The target, a putative catalytic core domain of a MazG NTP pyrophosphohydrolase from Eubacteriales: MDIKAYEDFLQIVDSIAGSEMSFRYEVERERGYQIVKSAINEAKELGGFGERRIALENLLDILSEVGLFLSIEQINIADRAFGIPKNMNEEILIDYYKKNLVKN

The starting binder, a nanobody: QVQLQESGGGLVQAGGSLRLSCTASGRTFGTKTMGWFRQAPGKDREFVAAITPRLDLTDNAGSVKGRFTISRDNAKNTVYLQMNSLKPEDTAVYYCAAGGSGLTREEEEFDYWGQGTQVTVSS

Predicted starting complex, target first:
Amino acid sequence: MDIKAYEDFLQIVDSIAGSEMSFRYEVERERGYQIVKSAINEAKELGGFGERRIALENLLDILSEVGLFLSIEQINIADRAFGIPKNMNEEILIDYYKKNLVKN
Amino acid sequence: QVQLQESGGGLVQAGGSLRLSCTASGRTFGTKTMGWFRQAPGKDREFVAAITPRLDLTDNAGSVKGRFTISRDNAKNTVYLQMNSLKPEDTAVYYCAAGGSGLTREEEEFDYWGQGTQVTVSS
Repeated sequence: MDIKAYEDFLQIVDSIAGSEMSFRYEVERERGYQIVKSAINEAKELGGFGERRIALENLLDILSEVGLFLSIEQINIADRAFGIPKNMNEEILIDYYKKNLVKN
Repeated sequence: QVQLQESGGGLVQAGGSLRLSCTASGRTFGTKTMGWFRQAPGKDREFVAAITPRLDLTDNAGSVKGRFTISRDNAKNTVYLQMNSLKPEDTAVYYCAAGGSGLTREEEEFDYWGQGTQVTVSS
């Protein structure tokens, strides 16, 4: 795992949660905000216990469920954080995001 | 892999209520977005409502918002559609569907479909 890319990605999502979020489908704005803030806090907690790979996977799973748009540059940072090789779940999450949840 | 069976359809007067149920067989119910679609005679099948597996996020079509509520009970492998203030325009075959793990209105993202249950709303 690329720890710098991991930390960079968490900071990006934390910043988005504080200012600008765009969702694929109608999600109650307040609920969407709370879900993303909670997901980031959970990821930071898991990463603090040294479980960064699980933290990133869980974060992306929650972001994809709520339908949060990211830029291609932002999702590429998460992709780099997993490193090579990715396991099947990590590949599926990254591929889904790149196909469905990228906004330029 | 997943078999879906709808129930609870029938004939009801305008202004009335019905609750549809959809029971899934198979071991992946709790990981799937569940949805309801409907098809009136001579019309394309249209999205009604969806609910996500982890977060219970819901989405409803504008035509049913405020009147229909989707919910799920993972212990019973069942999704529900509570339909209130029914109108003749709600007359259709209602289909339960399963697929993916996020909110979606797109038929193509649902992999499994039930046989449908008829709902008829008389004036």

The site spans a target loop carrying R24 and Y25 and helices bearing acidic D61 and E65 among hydrophobic I35, I62, V66 and Y96. The nanobody's CDR2 gathers around target E65, while CDR3 lies against target Y25. Numbering is sequential along each chain, not by an antibody scheme.

All structures and binding effects here are computed, not measured. Each design is made from, and compared with, the best so far, called the working design.

What does T52R+D59L do?

Predicted affinity falls sharply. In CDR2, T52 hydrogen-bonds to and rests against target E65, while D59 has no steady partner. The mutant cannot be placed reliably. Arginine may be too large for threonine's spot, though the two mutations are not tested separately.

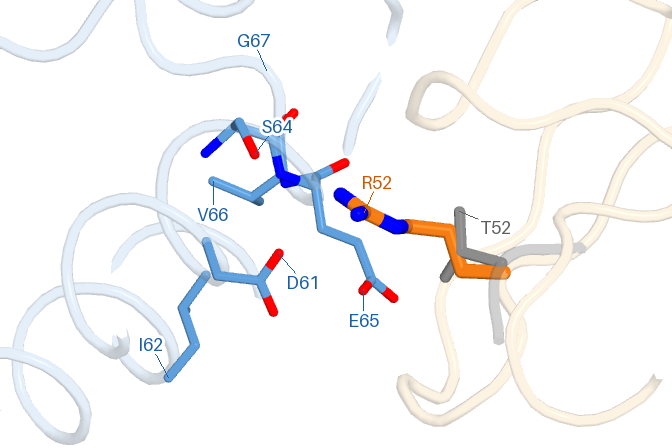
T52R laid onto the earlier pose near target E65 and V66, with the old side chain gray, the new one orange and target residues blue. Here and below, any dashes link polar atoms that lie close in one sampled model; the text counts only contacts that most of the models share.

How does S101V+L103F fare?

Predicted affinity rises, and this becomes the working design. In CDR3, S101 only grazes target E65, whereas valine packs against target Y96. F103 keeps leucine's contact with target Y25 and reaches target V27, although the backbone bond to target E65 is not seen here. Either mutation could help by burying more nonpolar surface.

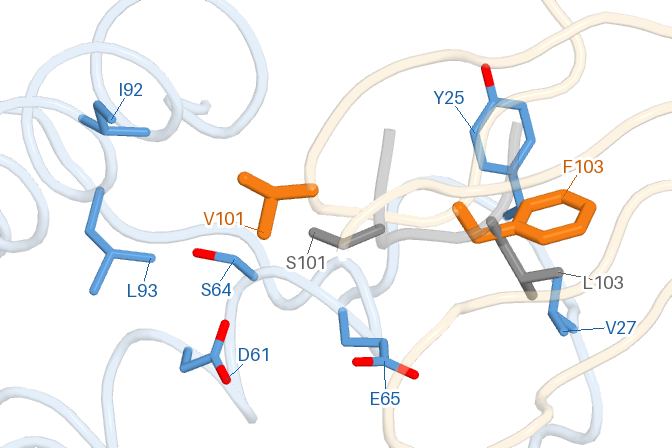
S101V+L103F with target Y25, V27, E65 and I92.

What about L57E+V101F?

There is a steep fall in predicted affinity, and no dependable pose. L57 in CDR2 normally lies against target R31 and V66, and V101 against target Y96. Glutamate may bury a charge, or phenylalanine may overfill valine's space.

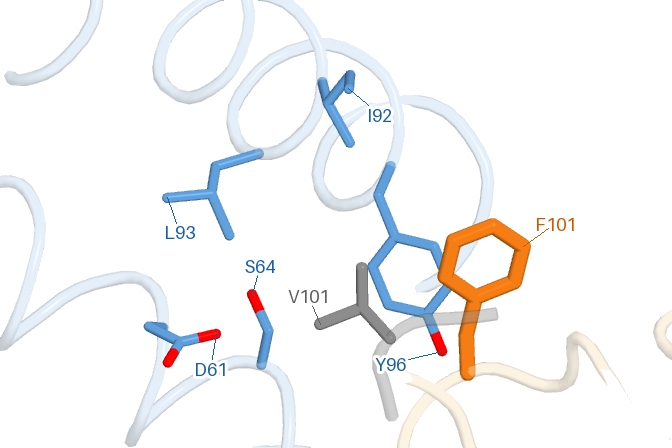
V101F laid onto the earlier pose, near target I92, L93 and Y96.

What happens with L55M+G102N?

Predicted affinity falls a long way, and the binder shifts. In CDR2, methionine gives up leucine's contacts with target R31 and I35 and meets V66. In CDR3, asparagine trades glycine's backbone bond to target Y96 for hydrogen bonds to target D61 and S64. These apparently cannot offset the rearrangement, which also parts binder V101 from target Y96 and breaks the salt bridge from binder E109 to target R24.

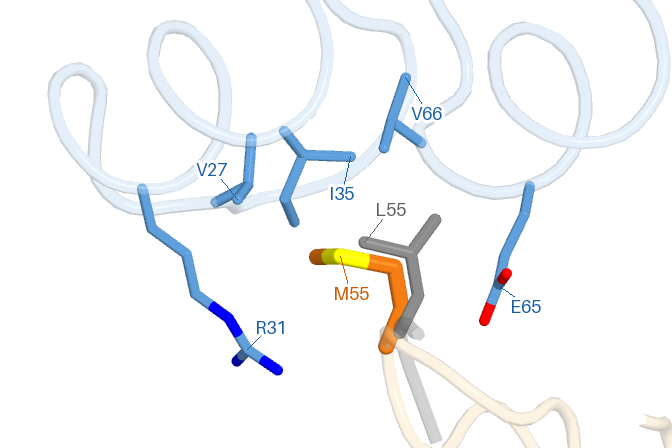
L55M near target R31, I35 and V66, with the old binder laid onto the new pose.

And L55F?

Predicted affinity holds about level, so leucine stays. Phenylalanine keeps the backbone bonds to target R31 and E65 and the packing with target I35 and E65, and adds target I62. Binder K65 also gains a salt bridge to target E26, yet the extra contacts bring no clear benefit.

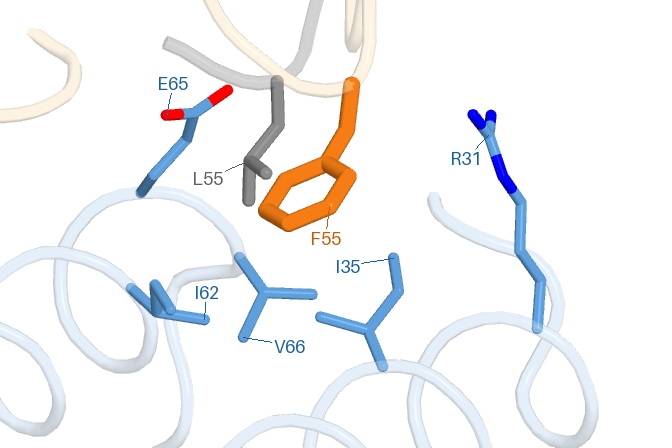
L55F among target R31, I35, I62 and E65.

What comes of R105L?

Predicted affinity falls. This CDR3 arginine leans on target Y25, while leucine finds no lasting contact. Binder V101 gains target I92, but binder R54 leaves target I62 and the salt bridge to target R24 goes, suggesting a looser fit beyond the mutation itself.

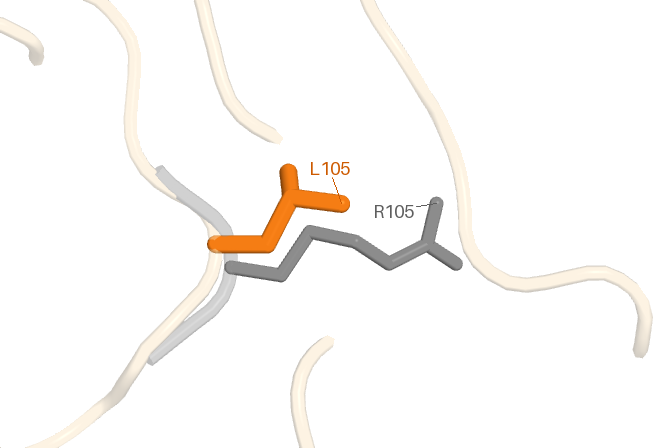
R105L, with the old binder laid onto the new pose and no target residue close enough to draw.

How does T104Y turn out?

Predicted affinity falls heavily. The CDR3 threonine only brushes target R24 and Y25, and tyrosine merely brushes Y25. Meanwhile binder V101 loses target Y96, and binder E109 loses target R24. The bulky ring may unsettle the loop while offering little in return.

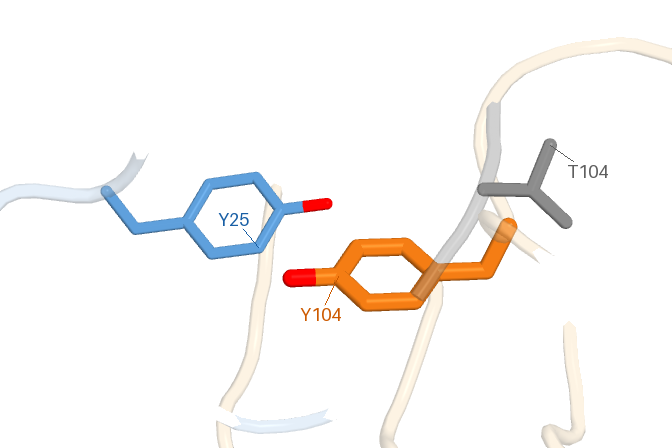
T104Y beside target Y25, with the old binder laid onto the new pose.

What does P53H bring?

Predicted affinity rises, and the mutation is kept. Proline in CDR2 rests against target E65, whereas histidine bonds to it through the backbone. Binder R54 also gains packing with target N58 and D61, and binder L57 with target I35. Proline lacks a backbone NH and restricts loop shape, so its removal may matter more than the histidine ring.

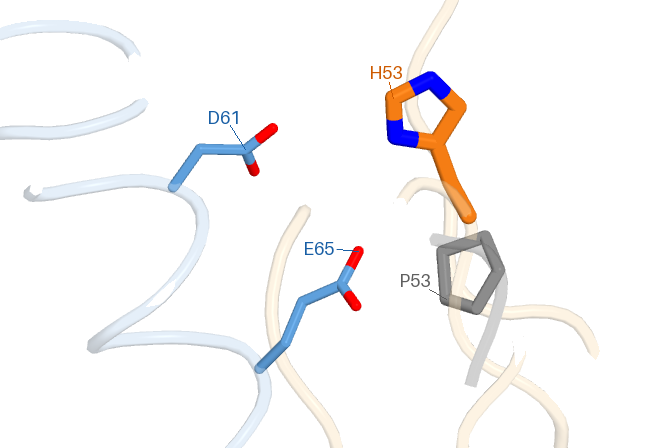
P53H beside target D61 and E65.

What follows from T31I+K32R?

Predicted affinity rises, and both CDR1 mutations join the working design. Neither old residue touches the target steadily, nor does I31, but R32 forms a salt bridge with target D61. Binder V101 also reaches target I92, and binder E109 hydrogen-bonds to target Y96. The new charge pair is a plausible contributor, although its effect is not isolated.

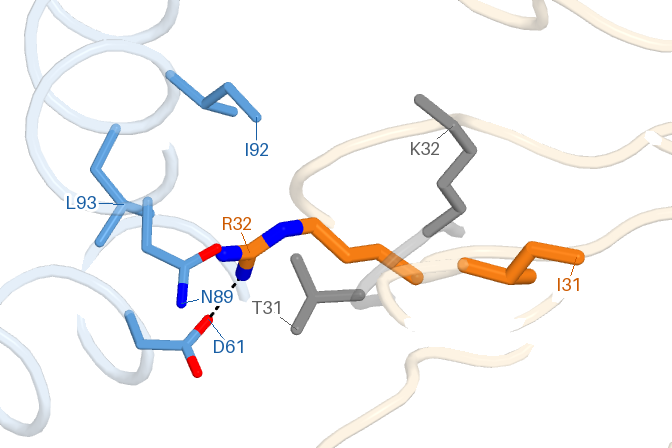
T31I+K32R with target D61, N89, I92 and L93.

How about R32K+F103Y?

Predicted affinity falls steeply. Lysine still pairs with target D61, and tyrosine still meets target Y25. However, the backbone bond that F103 makes to target E65 in the working design disappears, as do binder H53's bond to target E65 and binder R54's contacts with target N58. Either mutation might disturb this network.

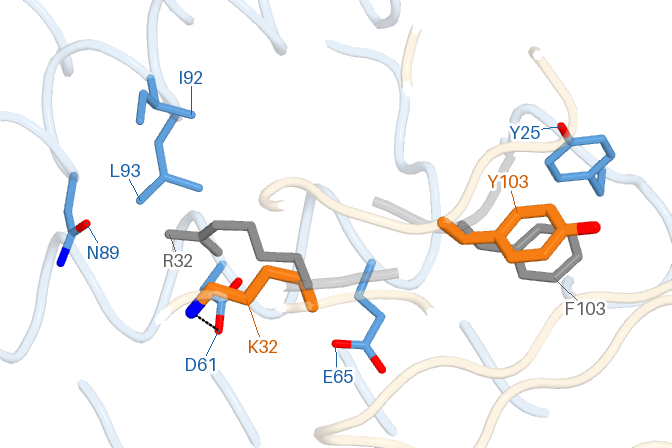
R32K+F103Y with target Y25, D61 and E65.

What is the effect of L57R+R105W?

A large fall in predicted affinity results, with no trustworthy pose. The mutations replace a leucine nestled against target I35, E65 and V66 and an arginine that holds target Y25 through packing and a backbone bond. As with glutamate earlier, charge may suit position 57 poorly, but neither is tested alone.

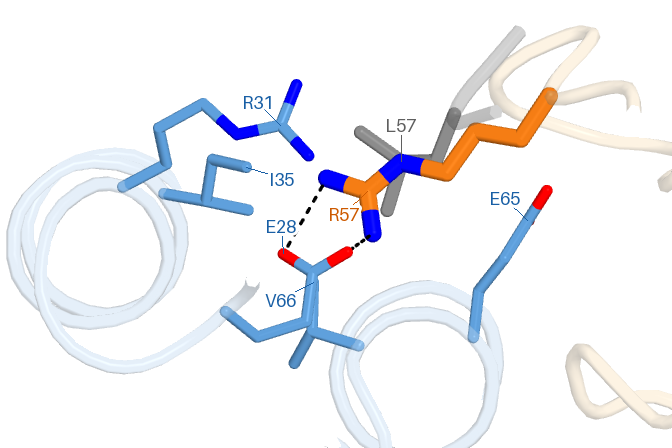
L57R near target R31, I35, E65 and V66.

Where does R54D+F103Y lead?

Predicted affinity falls greatly, and the binder's placement becomes uncertain. In the working design, R54 of CDR2 forms a salt bridge with target D61 and contacts target N58, I62 and E65. Aspartate would probably be repelled by this acidic patch. F103Y, which alters a partner of target Y25 and E65, may share the blame.

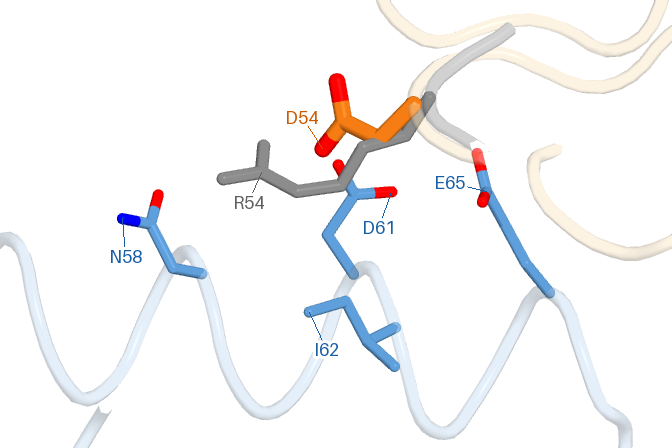
R54D near target N58, D61, I62 and E65.

What does T104Y+R105I do?

Predicted affinity falls. Position 104 remains at the fringe of the interface, and isoleucine preserves arginine's backbone bond and packing with target Y25. Elsewhere, binder L55, D59 and F103 lose their packing with target I35, V27 and Y25 respectively. These losses seem to outweigh gains such as binder F29 meeting target M88.

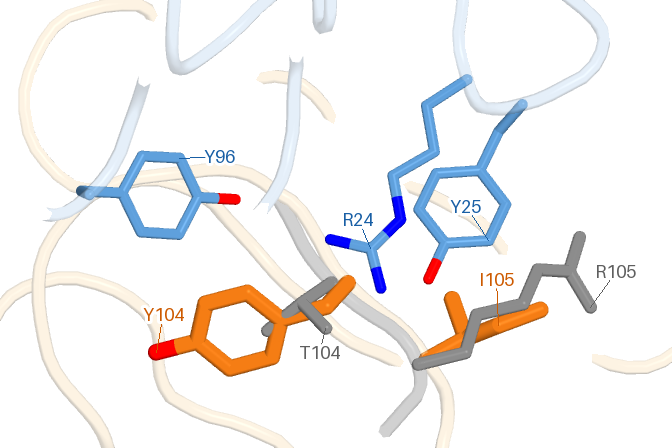
T104Y+R105I with target R24, Y25 and Y96.

How does T52I+E106R fare?

Predicted affinity falls sharply, and no reliable pose emerges. Isoleucine lacks threonine's hydroxyl, the likely hydrogen-bond donor to target E65. E106 in CDR3 only skims target R24 and Y25, but arginine there could be repelled by target R24.

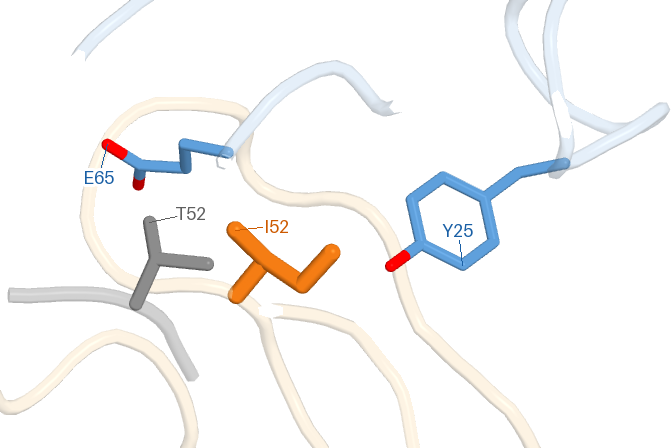
T52I near target Y25 and E65.

And R32K+V101S?

Predicted affinity falls a long way. Lysine retains the salt bridge to target D61, while serine keeps target Y96 but loses target I92. Binder H53 and E109 also lose their hydrogen bonds to target E65 and Y96 respectively. Reduced hydrophobic packing may contribute. Both R32K designs lose the H53 bond, hinting that arginine supplies more than charge.

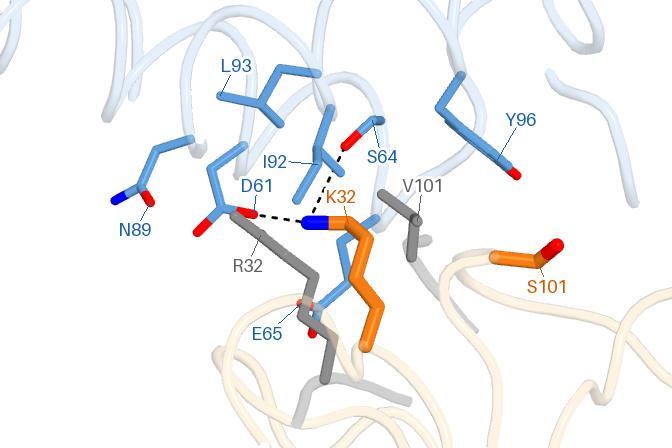
R32K+V101S with target D61, I92 and Y96.

What does L55F do in the current working design?

This time predicted affinity falls steeply. Phenylalanine keeps leucine's contacts, adding target I62 and a backbone bond to target R31. But binder H53 loses its bond to target E65, and binder R54 lets go of target N58. Those contacts arose after the earlier L55F design, which may explain why a once neutral mutation is now costly.

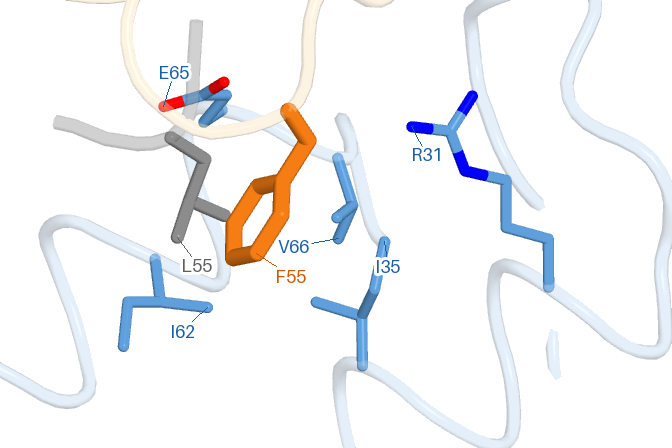
L55F with target R31, I35, I62 and E65.

The best design overall carries T31I+K32R+P53H+S101V+L103F, and its predicted affinity is far above that of the start, with a confidently modelled interface.

Its sequence: QVQLQESGGGLVQAGGSLRLSCTASGRTFGIRTMGWFRQAPGKDREFVAAITHRLDLTDNAGSVKGRFTISRDNAKNTVYLQMNSLKPEDTAVYYCAAGGVGFTREEEEFDYWGQGTQVTVSS

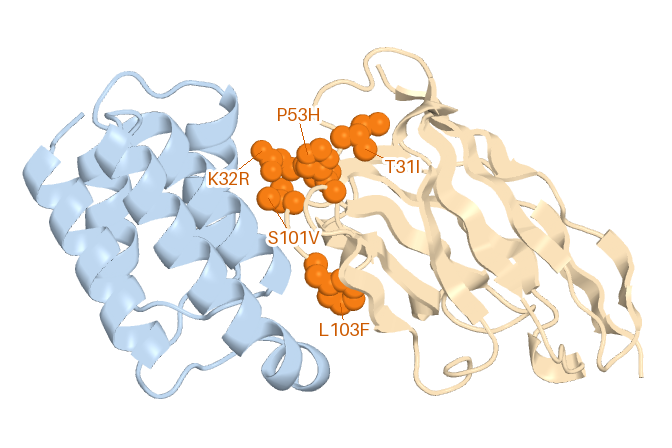
The final complex, with the target pale blue, the binder pale orange and side chains that differ from the start as orange spheres.

What, then, does this target want from a binder?

The predictions favor arginines at binder positions 32 and 54 facing target D61, and hydrogen bonds to target E65 from small, polar T52 and the backbone of binder residues 53 to 55 and 103. Histidine is preferred over proline at 53. Around this polar center they favor fitted hydrophobic side chains: leucines at 55 and 57 against target I35, valine at 101 against target I92 and Y96, and phenylalanine at 103 against target Y25. Binder R105 and E109 hold the target's Y25 and R24.

The predictions disfavor tyrosine at 104, leucine at 105 and, in the final setting, phenylalanine at 55. Paired mutations also suggest avoiding charge at 57, an acid at 54 and larger residues at 52. Added contacts seem to be worth little when they displace the existing hydrogen bonds and packing.